Antibody Fv substitutions against a Desulfobacter helix-turn-helix regulator

A glutamate at the end of a helix was the most distinctive residue of this site, touched by both VH and VL in the starting model. It belongs to the target, a helix-turn-helix transcriptional regulator from Desulfobacter, possibly just one domain of it. All the structures here were computed rather than measured, and every verdict on binding rests on a prediction of the interface.

Target sequence: MSIKETLSVKLEKEYGPVTFGRALWAYRKGEEMTQTELAQALGISSSSLCDLEKGRTIPTVRRAAKIAKQLGQSEKMWVQLAVQDSFTDAGLNYRISVA

Starting Fv: VH: EVQLQESGPSLVKPSQTLSLTCSVTGDSVTSQDWSWIRKFPGNKLEYMGYISSSGSTYYHPSLKSRISITRDTSKNQHYLQLSSVTTEDTATYYCANHTMRYWGEGTLVTVSA VL: DIVLTQSPATLSVTPGDSVSLSCRASQSIFSNLHWYQQKSHESPRLLIKYAMFRVSGIPSRFSGSGSGTDFTLSINSVETEDFGMYFCQQRYNLPWTFGGGTKLEIK

Co-folded model of the target and the binder:
Amino acid sequence: MSIKETLSVKLEKEYGPVTFGRALWAYRKGEEMTQTELAQALGISSSSLCDLEKGRTIPTVRRAAKIAKQLGQSEKMWVQLAVQDSFTDAGLNYRISVA
Amino acid sequence: EVQLQESGPSLVKPSQTLSLTCSVTGDSVTSQDWSWIRKFPGNKLEYMGYISSSGSTYYHPSLKSRISITRDTSKNQHYLQLSSVTTEDTATYYCANHTMRYWGEGTLVTVSA
Amino acid sequence: DIVLTQSPATLSVTPGDSVSLSCRASQSIFSNLHWYQQKSHESPRLLIKYAMFRVSGIPSRFSGSGSGTDFTLSINSVETEDFGMYFCQQRYNLPWTFGGGTKLEIK
């Protein structure tokens, strides 16, 4: 399920390609949750959630899949975002997809 | 501050199509997902489906062949149609917002010959 | 479909009693469990979101706990306005489902 189609389109228009952190922020806002609430639901600290949302931390594939599972969201999409973030962080201009 | 109100006929004959309107005030019908839920006699609640902000729909699998959720952005309304009704479709019908924090008042629809 | 089983079906209490209502999920839904109150002739009212977070305007005597498959709604010192139906709901996997409800009634 993950990011709603409309939200994803809006984010791409306003901010360029969607990042894992931007998508997580958008999910939280759409569910009307505070950072503390989502962090508690995920079993992580509020500071860890903030780092993820701001892009200061890029989750591993395993962590991205776990977050997606905990939220009842598409693992494929959330893992794809995390992997793309890793490429971008490395300065690589590849656009990846998960089949 | 979002307000929702269901309207439509309270009596429908078997085999006909049940049609309901949800009027939205305090928010745009395109701003979020909007849901339909029904409550059967005996206090059983069933989630029926939604229409998303983009106009995409989800329908409960048991209703998929009979249900349609649509909207009219100019009237700020969304609609439920349920075809080929039987007495088992007698229920109070509600519309609600994405998080189901705001619900309409509900409208009882009786399916009877 | 994820089945939510609420117990007891009916709970008879005197105002001032403290009570706990149970909801069990047929599989782990993590914290994706929400609680509603529905009084006679009213629409459902969201009380608790994501297992434990009280919605703005809900009295502090309501609290939620649990994760995974076992969830509890607690009402500390029941007031006369609290009598009615209580439903749990999961919004973890589609179709989203509700429990069968617990009727809280005056003894």
């Amino acid at each position: 399920m993950s990011i709603k189609e409309t939200l994803s389109v809006k984010l791409e228009k306003e901010y360029g390609p969607v990042t894992f952190g931007r998508a997580l922020w958008a999910y939280r806002k759409g569910e009307e949750m505070t950072q503390t609430e989502l962090a508690q639901a995920l079993g992580i600290s509020s500071s860890s959630l903030c780092d993820l949302e701001k892009g200061r931390t890029i989750p591993t594939v395993r962590r991205a899949a776990k977050i997606a599972k905990q939220l009842g969201q598409s693992e494929k999409m959330w893992v794809q975002l995390a992997v793309q973030d890793s490429f971008t962080d490395a300065g690589l201009n590849y656009r990846i997809s998960v089949a | 501050e979002v307000q929702l109100q269901e309207s439509g006929p309270s009596l429908v004959k078997p085999s006909q199509t049940l049609s309901l309107t949800c009027s939205v005030t305090g928010d745009s019908v395109t701003s979020q997902d909007w849901s339909w839920i029904r409550k059967f006699p005996g206090n059983k609640l069933e989630y029926m489906g939604y229409i998303s902000s983009s106009g995409s729909t989800y329908y409960h699998p048991s209703l998929k062949s009979r249900i349609s959720i649509t909207r009219d952005t100019s009237k700020n309304q969304h609609y439920l149609q349920l075809s080929s009704v039987t007495t088992e479709d007698t229920a109070t019908y509600y519309c609600a917002n994405h998080t189901m924090r705001y619900w309409g008042e509900g409208t009882l629809v009786t399916v009877s010959a | 479909d994820i089945v939510l089983t609420q117990s007891p079906a009916t709970l008879s209490v005197t105002p001032g009693d403290s009570v706990s209502l149970s909801c069990r999920a047929s599989q782990s839904i993590f914290s994706n469990l929400h609680w509603y109150q529905q009084k006679s002739h009213e629409s459902p009212r969201l009380l608790i979101k994501y297992a434990m977070f009280r919605v703005s305007g809900i009295p502090s005597r309501f609290s939620g706990s649990g994760s995974g498959t076992d969830f509890t709604l607690s009402i500390n010192s029941v007031e006369t306005e609290d009598f009615g139906m209580y439903f749990c709901q999961q919004r973890y996997n589609l179709p989203w489902t509700f429990g069968g409800g617990t009727k809280l009634e005056i003894k």

Numbering runs sequentially along each chain, and antibody residues are marked VH or VL. The glutamate is target Glu31. Each trial was compared with the baseline, the best design up to that point.

Trial 1 put asparagine in place of VL Arg91, in CDR-L3, and predicted binding was greatly reduced. The arginine had formed a salt bridge with target Glu31, whereas the variant could not be placed reliably on the target. Asparagine is shorter and neutral, so it probably could not replace that pairing. The baseline stayed.

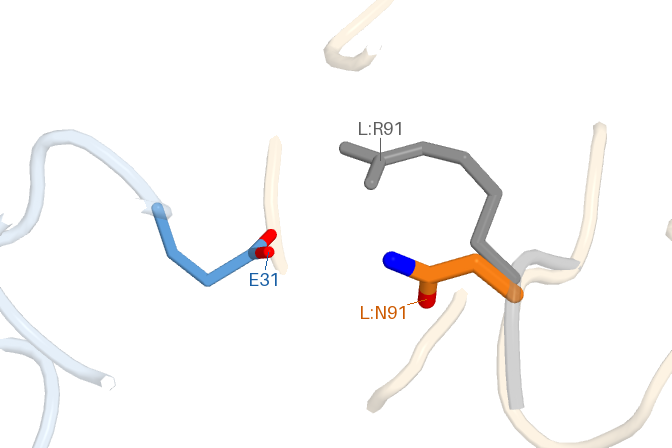
Asparagine in place of VL Arg91, overlaid on the baseline pose near target Glu31, with the old side chain gray, the new one orange and target residues blue. Here and below, any dashes link polar atoms that lie close in one sampled model; the text goes by what most predictions agree on, which may be fewer bonds.

Trial 2 combined isoleucine in place of VL Phe30 (CDR-L1) with phenylalanine in place of VL Leu94 (CDR-L3). The predicted effect was strongly negative, and both were dropped. VL Phe30 had rested against target Lys69 and Gln70, while VL Leu94 had no consistent contact. The variant's placement was uncertain, leaving either the lost ring or the added bulk as a possible cause.

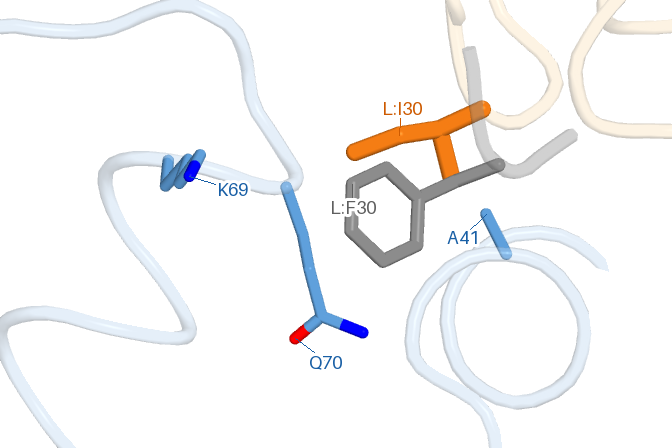
Isoleucine in place of VL Phe30, with target Ala41, Lys69 and Gln70.

In trial 3, tyrosine in place of VH Arg101 (CDR-H3) and histidine in place of VL Phe53 (CDR-L2) sharply reduced predicted binding. The arginine had only grazed target Glu32, and the phenylalanine had lain against target Glu37 and Gln40. No dependable model of the complex emerged. Removing a positive charge near an acidic patch or making the ring more polar could each have hurt, and neither was kept.

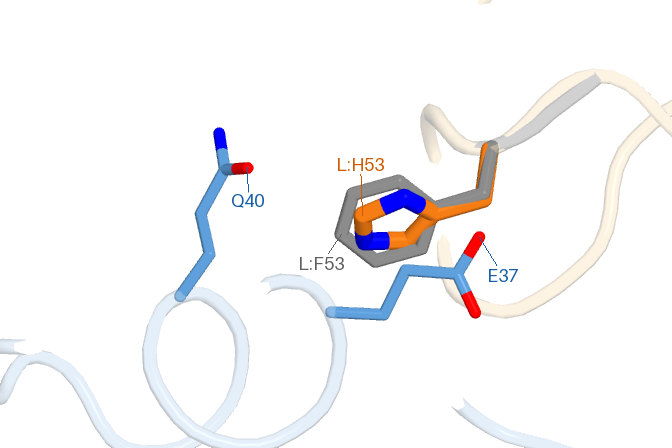
Histidine in place of VL Phe53, overlaid on the baseline pose beside target Glu37 and Gln40.

Trial 4 put tryptophan in place of VL Tyr50, in CDR-L2, and predicted binding was improved. The tyrosine had hydrogen-bonded to target Glu31 and packed against it and Met33. In this model the tryptophan instead touched target Tyr27, Met33, Ala41 and Leu71, and VL Phe53 also gained contact with Met33. The larger ring seemed to cover this hydrophobic patch more fully. This became the baseline.

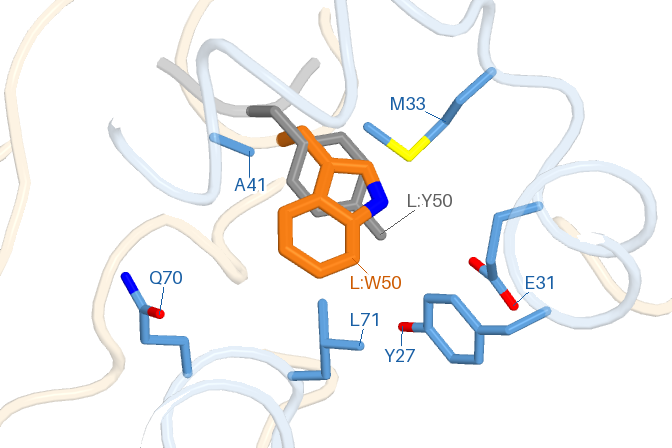
Tryptophan in place of VL Tyr50, among target Tyr27, Glu31, Met33, Ala41, Gln70 and Leu71.

Trial 5 paired aspartate in place of VH Thr99 (CDR-H3) with arginine in place of VL Lys49 (framework). Predicted binding was much reduced, so the baseline held. The threonine had sat against target Glu31 and Glu32. The lysine had hydrogen-bonded to the target's Glu32 backbone and formed a salt bridge with its Glu37. The variant had no convincing bound position. Aspartate might be repelled by the glutamates, and arginine might fit the lysine's space poorly.

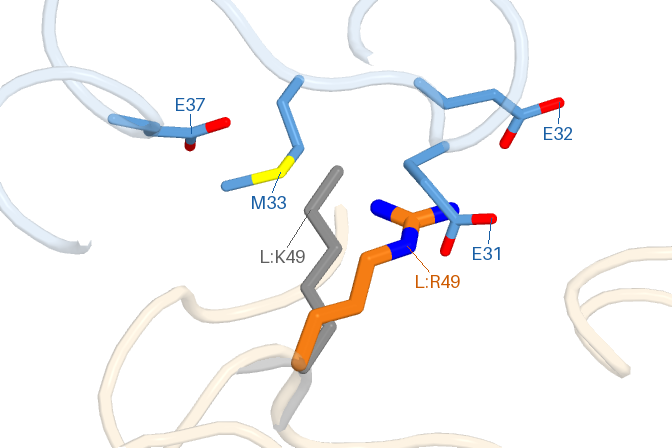
Arginine in place of VL Lys49, overlaid on the baseline pose with target Glu31, Glu32, Met33 and Glu37.

For trial 6, leucine went in place of VH Asp33 (CDR-H1) and arginine in place of VH His98 (CDR-H3), with a positive predicted effect. The aspartate's salt bridge, to target Lys10 in this baseline, disappeared, and leucine found no regular partner. Where histidine had hydrogen-bonded to target Glu31, arginine formed a salt bridge, and it also packed against target Gly30 and hydrogen-bonded to its backbone. A long, positive side chain plausibly suits that helix end, though the two substitutions were not separated. Both were carried forward.

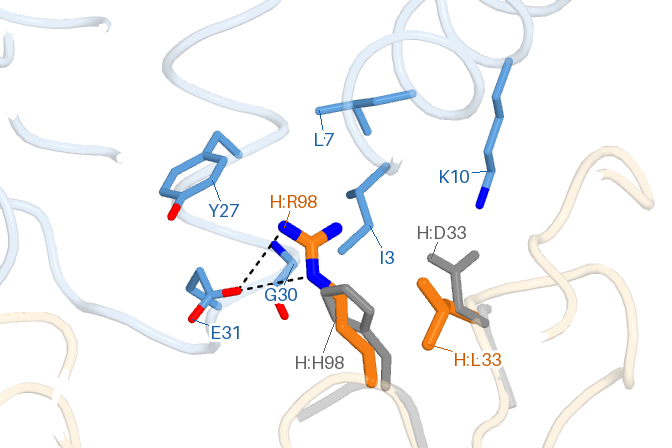
Arginine in place of VH His98 and leucine in place of VH Asp33, with target residues including Lys10, Gly30 and Glu31.

Trial 7 tested leucine in place of VL Phe30 with lysine in place of VL Arg91. Predicted binding was reduced by a wide margin, and the pair was discarded. The originals had supplied packing on target Lys69 and Gln70 and a salt bridge to target Glu31, and the variant could not be positioned with confidence. Lysine keeps the charge but lacks arginine's forked hydrogen-bonding group, while leucine lacks a flat ring. Either could have mattered.

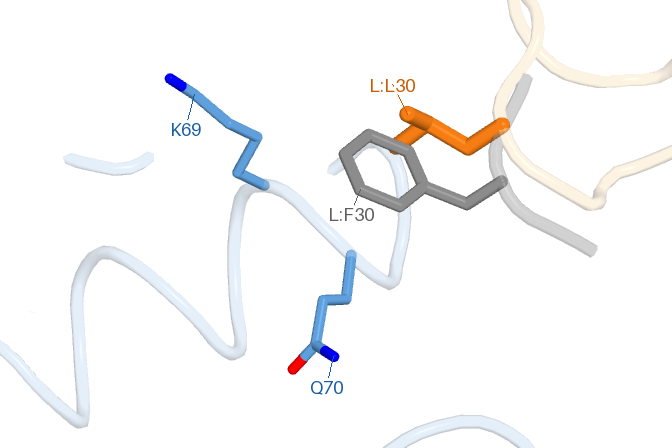
Leucine in place of VL Phe30, beside target Lys69 and Gln70.

With leucine in place of VL Phe53 and arginine in place of VL Tyr92 (CDR-L3), trial 8 had a negative predicted effect. Leucine retained contact with target Glu37 but lost Met33 and Gln40. Arginine kept the tyrosine's hydrogen bond to the backbone of target Lys69, but packed on that residue instead of Leu71 and Gly72. Nearby contacts shifted too, with VH Thr99 no longer packing on target Glu32. The two rings apparently covered the surface better, and both stayed.

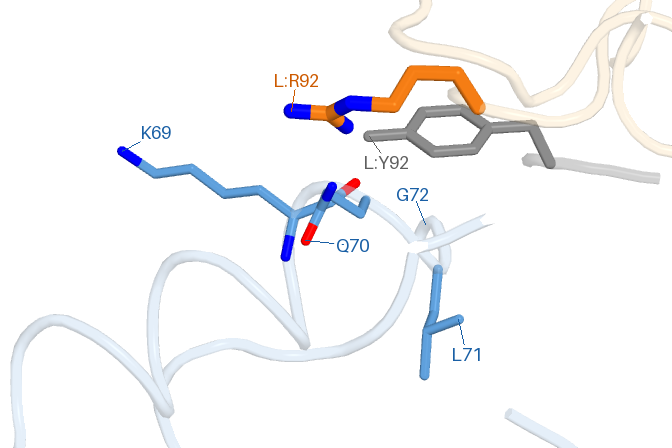
Arginine in place of VL Tyr92, with target Lys69, Gln70, Leu71 and Gly72.

Trial 9 returned tyrosine in place of VL Trp50, and the predicted effect was strongly negative. In this baseline, tryptophan packed on target Tyr27, Glu31 and Met33 and hydrogen-bonded to Glu31. Tyrosine hydrogen-bonded to both Tyr27 and Glu31 but no longer packed against Tyr27. Together with trial 4, this suggested that broad ring contact was worth more here than an extra hydrogen bond. Tryptophan remained.

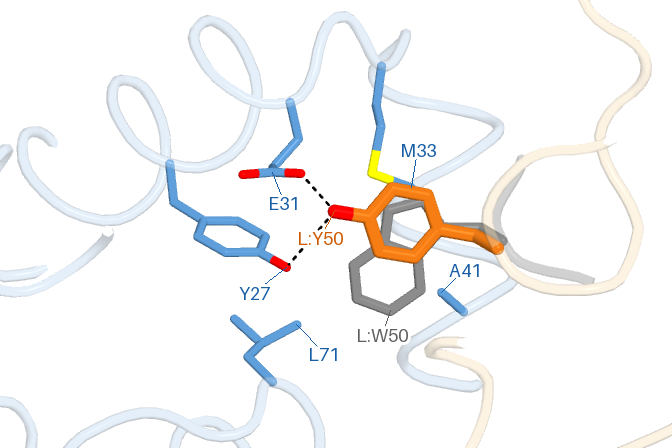
Tyrosine in place of VL Trp50, among target Tyr27, Glu31, Met33, Ala41 and Leu71.

Tyrosine in place of VL Lys49, in trial 10, greatly reduced predicted binding. The lysine had bridged the target's Glu32 backbone and Glu37 side chain, and without it the modelled complex became unreliable. A rigid, neutral ring probably could not serve both partners as a slender, charged side chain had. The lysine was kept.

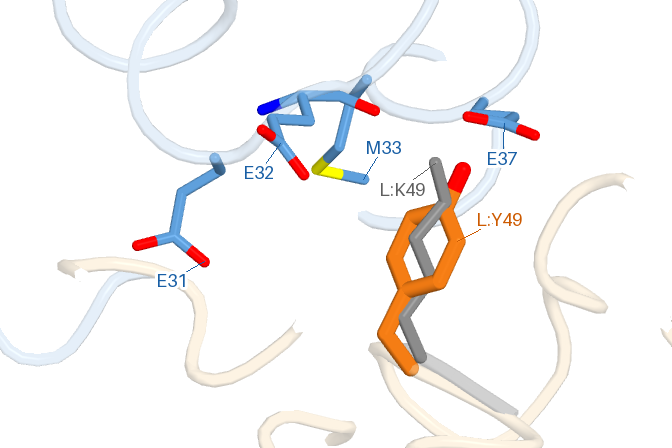
Tyrosine in place of VL Lys49, overlaid on the baseline pose with target Glu31, Glu32, Met33 and Glu37.

Trial 11 brought tyrosine in place of VH Ser53 (CDR-H2) and glycine in place of VH Met100 (CDR-H3). Predicted binding was improved, making this the baseline. Serine had only brushed target Thr6 and Lys10, whereas tyrosine lay against target Glu5. VH Tyr50 also reached Glu5, and VH Arg98 gained packing on target Met1 and Glu31. Neither residue at VH position 100 touched the target consistently, but glycine may have let the loop settle differently. The credit belonged to the pair.

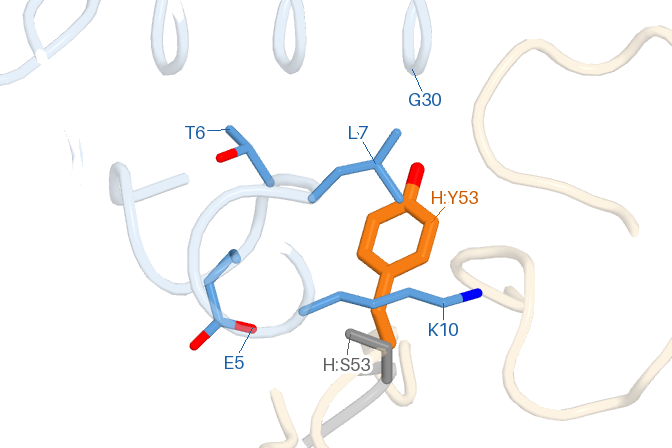
Tyrosine in place of VH Ser53, with target Glu5, Thr6, Leu7, Lys10 and Gly30.

In trial 12, threonine in place of VH Gln32 (CDR-H1) and proline in place of VH Tyr53 left predicted binding essentially unchanged. Glutamine's faint contact with target Glu32 and tyrosine's packing on target Glu5 both vanished, as did the contact between VL Trp96 and target Met1. A new hydrogen bond from VH Asn97 to target Glu32 may have compensated. The baseline was retained.

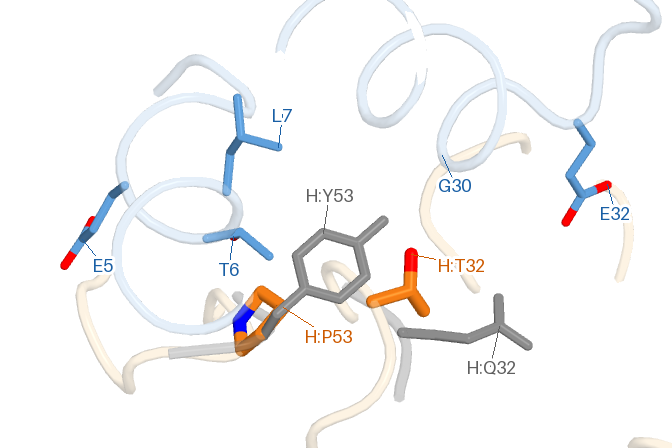
Proline in place of VH Tyr53 and threonine in place of VH Gln32, with target residues including Glu5 and Glu32.

Trial 13 put serine in place of VL Asn93, in CDR-L3, and the predicted effect was neutral. Asparagine had only skimmed target Gly72 and serine made no lasting contact, so there was probably little to lose. Serine was not adopted.

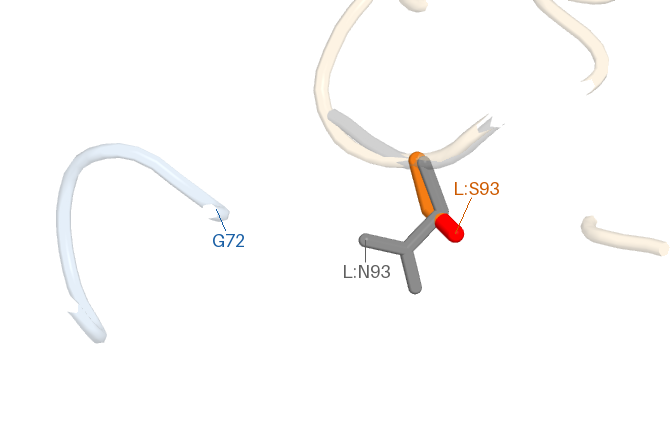
Serine in place of VL Asn93, near target Gly72.

Trial 14 joined tyrosine in place of VH Arg98 with phenylalanine in place of VL Trp96 (CDR-L3). The predicted effect was heavily negative, and neither was kept. Arginine's salt bridge to target Glu31 and its packing on Met1 and Gly30 gave way to contact with target Ile3, while phenylalanine lost tryptophan's contact with Met1. CDR-H2 left target Glu5 for Thr6 and Lys10. Losing the charge pair was a plausible cause, but the smaller VL ring may have contributed.

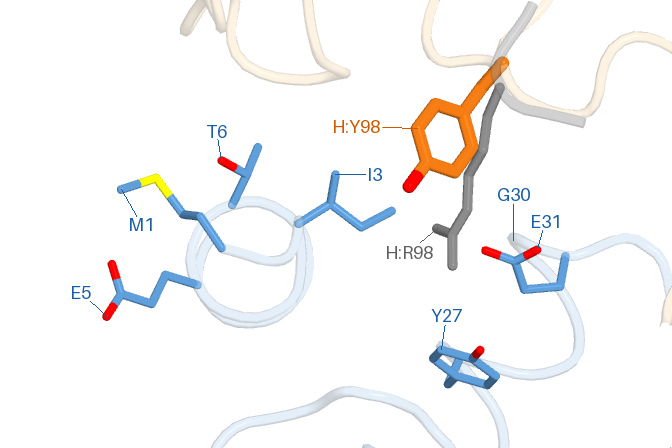
Tyrosine in place of VH Arg98, with target residues including Met1, Ile3, Gly30 and Glu31.

Trial 15 used proline in place of VH Tyr53 together with serine in place of VL Asn93. Predicted binding was about unchanged, and the baseline stood. Neither new residue held a target contact, and VH Tyr50 and VH Ser52 also let go of target Glu5. As in trial 12, the tyrosine's packing on Glu5 looked dispensable, which cautions against crediting it for the gain in trial 11.

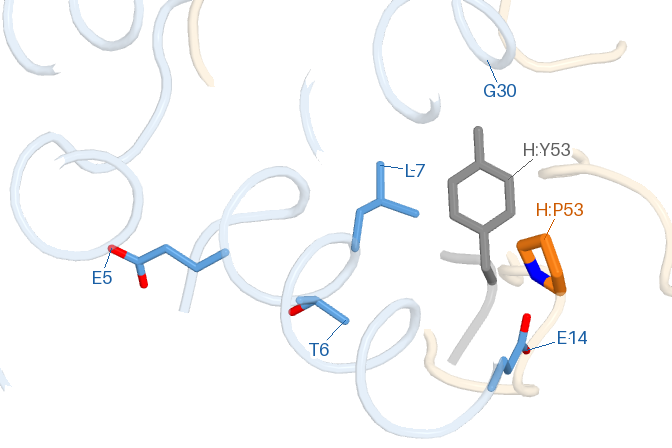
Proline in place of VH Tyr53, with target residues including Glu5, Thr6 and Leu7.

Tyrosine in place of VL Phe30 had no appreciable predicted effect in trial 16. Both rings lay against target Lys69 and Gln70, so the added hydroxyl seemed tolerated without being useful. Phenylalanine stayed.

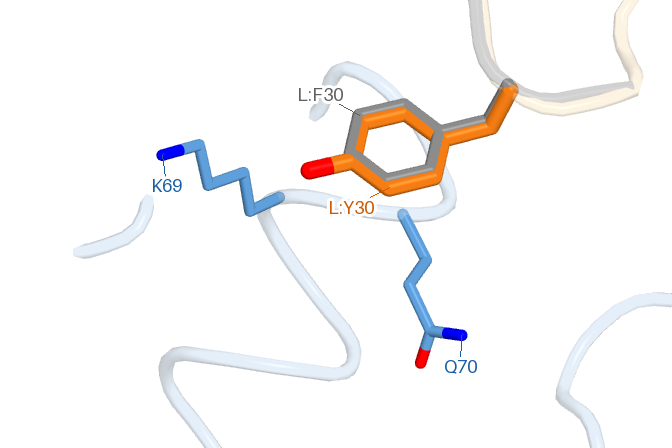
Tyrosine in place of VL Phe30, beside target Lys69 and Gln70.

Trial 17 placed serine in place of VL Met52, in CDR-L2, and predicted binding was virtually unchanged. Methionine had packed against target Gln40, which the shorter serine scarcely reached, suggesting that this contact contributed little. Methionine was retained.

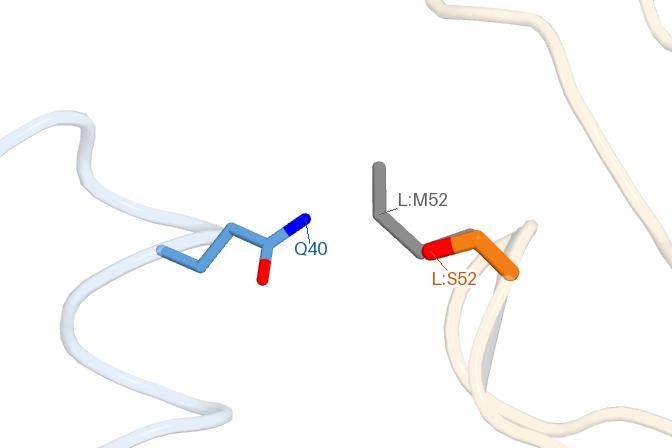
Serine in place of VL Met52, near target Gln40.

The best design overall came from trial 11, with a confidently modelled interface and predicted binding greatly improved over the start. It carried VL Trp50 along with VH Leu33, Tyr53, Arg98 and Gly100.

Final Fv: VH: EVQLQESGPSLVKPSQTLSLTCSVTGDSVTSQLWSWIRKFPGNKLEYMGYISYSGSTYYHPSLKSRISITRDTSKNQHYLQLSSVTTEDTATYYCANRTGRYWGEGTLVTVSA VL: DIVLTQSPATLSVTPGDSVSLSCRASQSIFSNLHWYQQKSHESPRLLIKWAMFRVSGIPSRFSGSGSGTDFTLSINSVETEDFGMYFCQQRYNLPWTFGGGTKLEIK

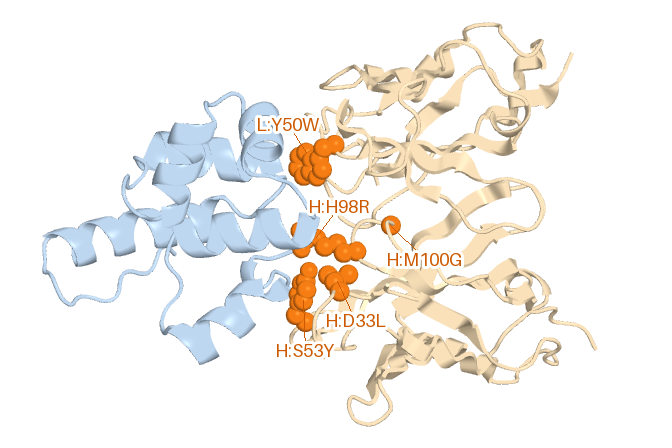
The whole final complex, with the target pale blue, the Fv pale orange and side chains that differ from the start as orange spheres.

For this target, the predictions favored positive side chains facing the acidic patch: arginines at VL 91 and VH 98 for target Glu31, and lysine at VL 49 for target Glu37 and the Glu32 backbone. They also favored tryptophan at VL 50, covering target Tyr27, Met33 and Ala41. Flanking rings at VL 30, 53 and 92 appeared worth keeping, although they were only removed in paired substitutions. VH 32 and 53 and VL 52 and 93 looked permissive. The clearest things to avoid were neutral replacements for VL Arg91 or VL Lys49 and a smaller ring at VL 50. Paired trials also argued, less firmly, against an acid at VH 99, tyrosine at VH 98, and assuming that lysine and arginine are interchangeable.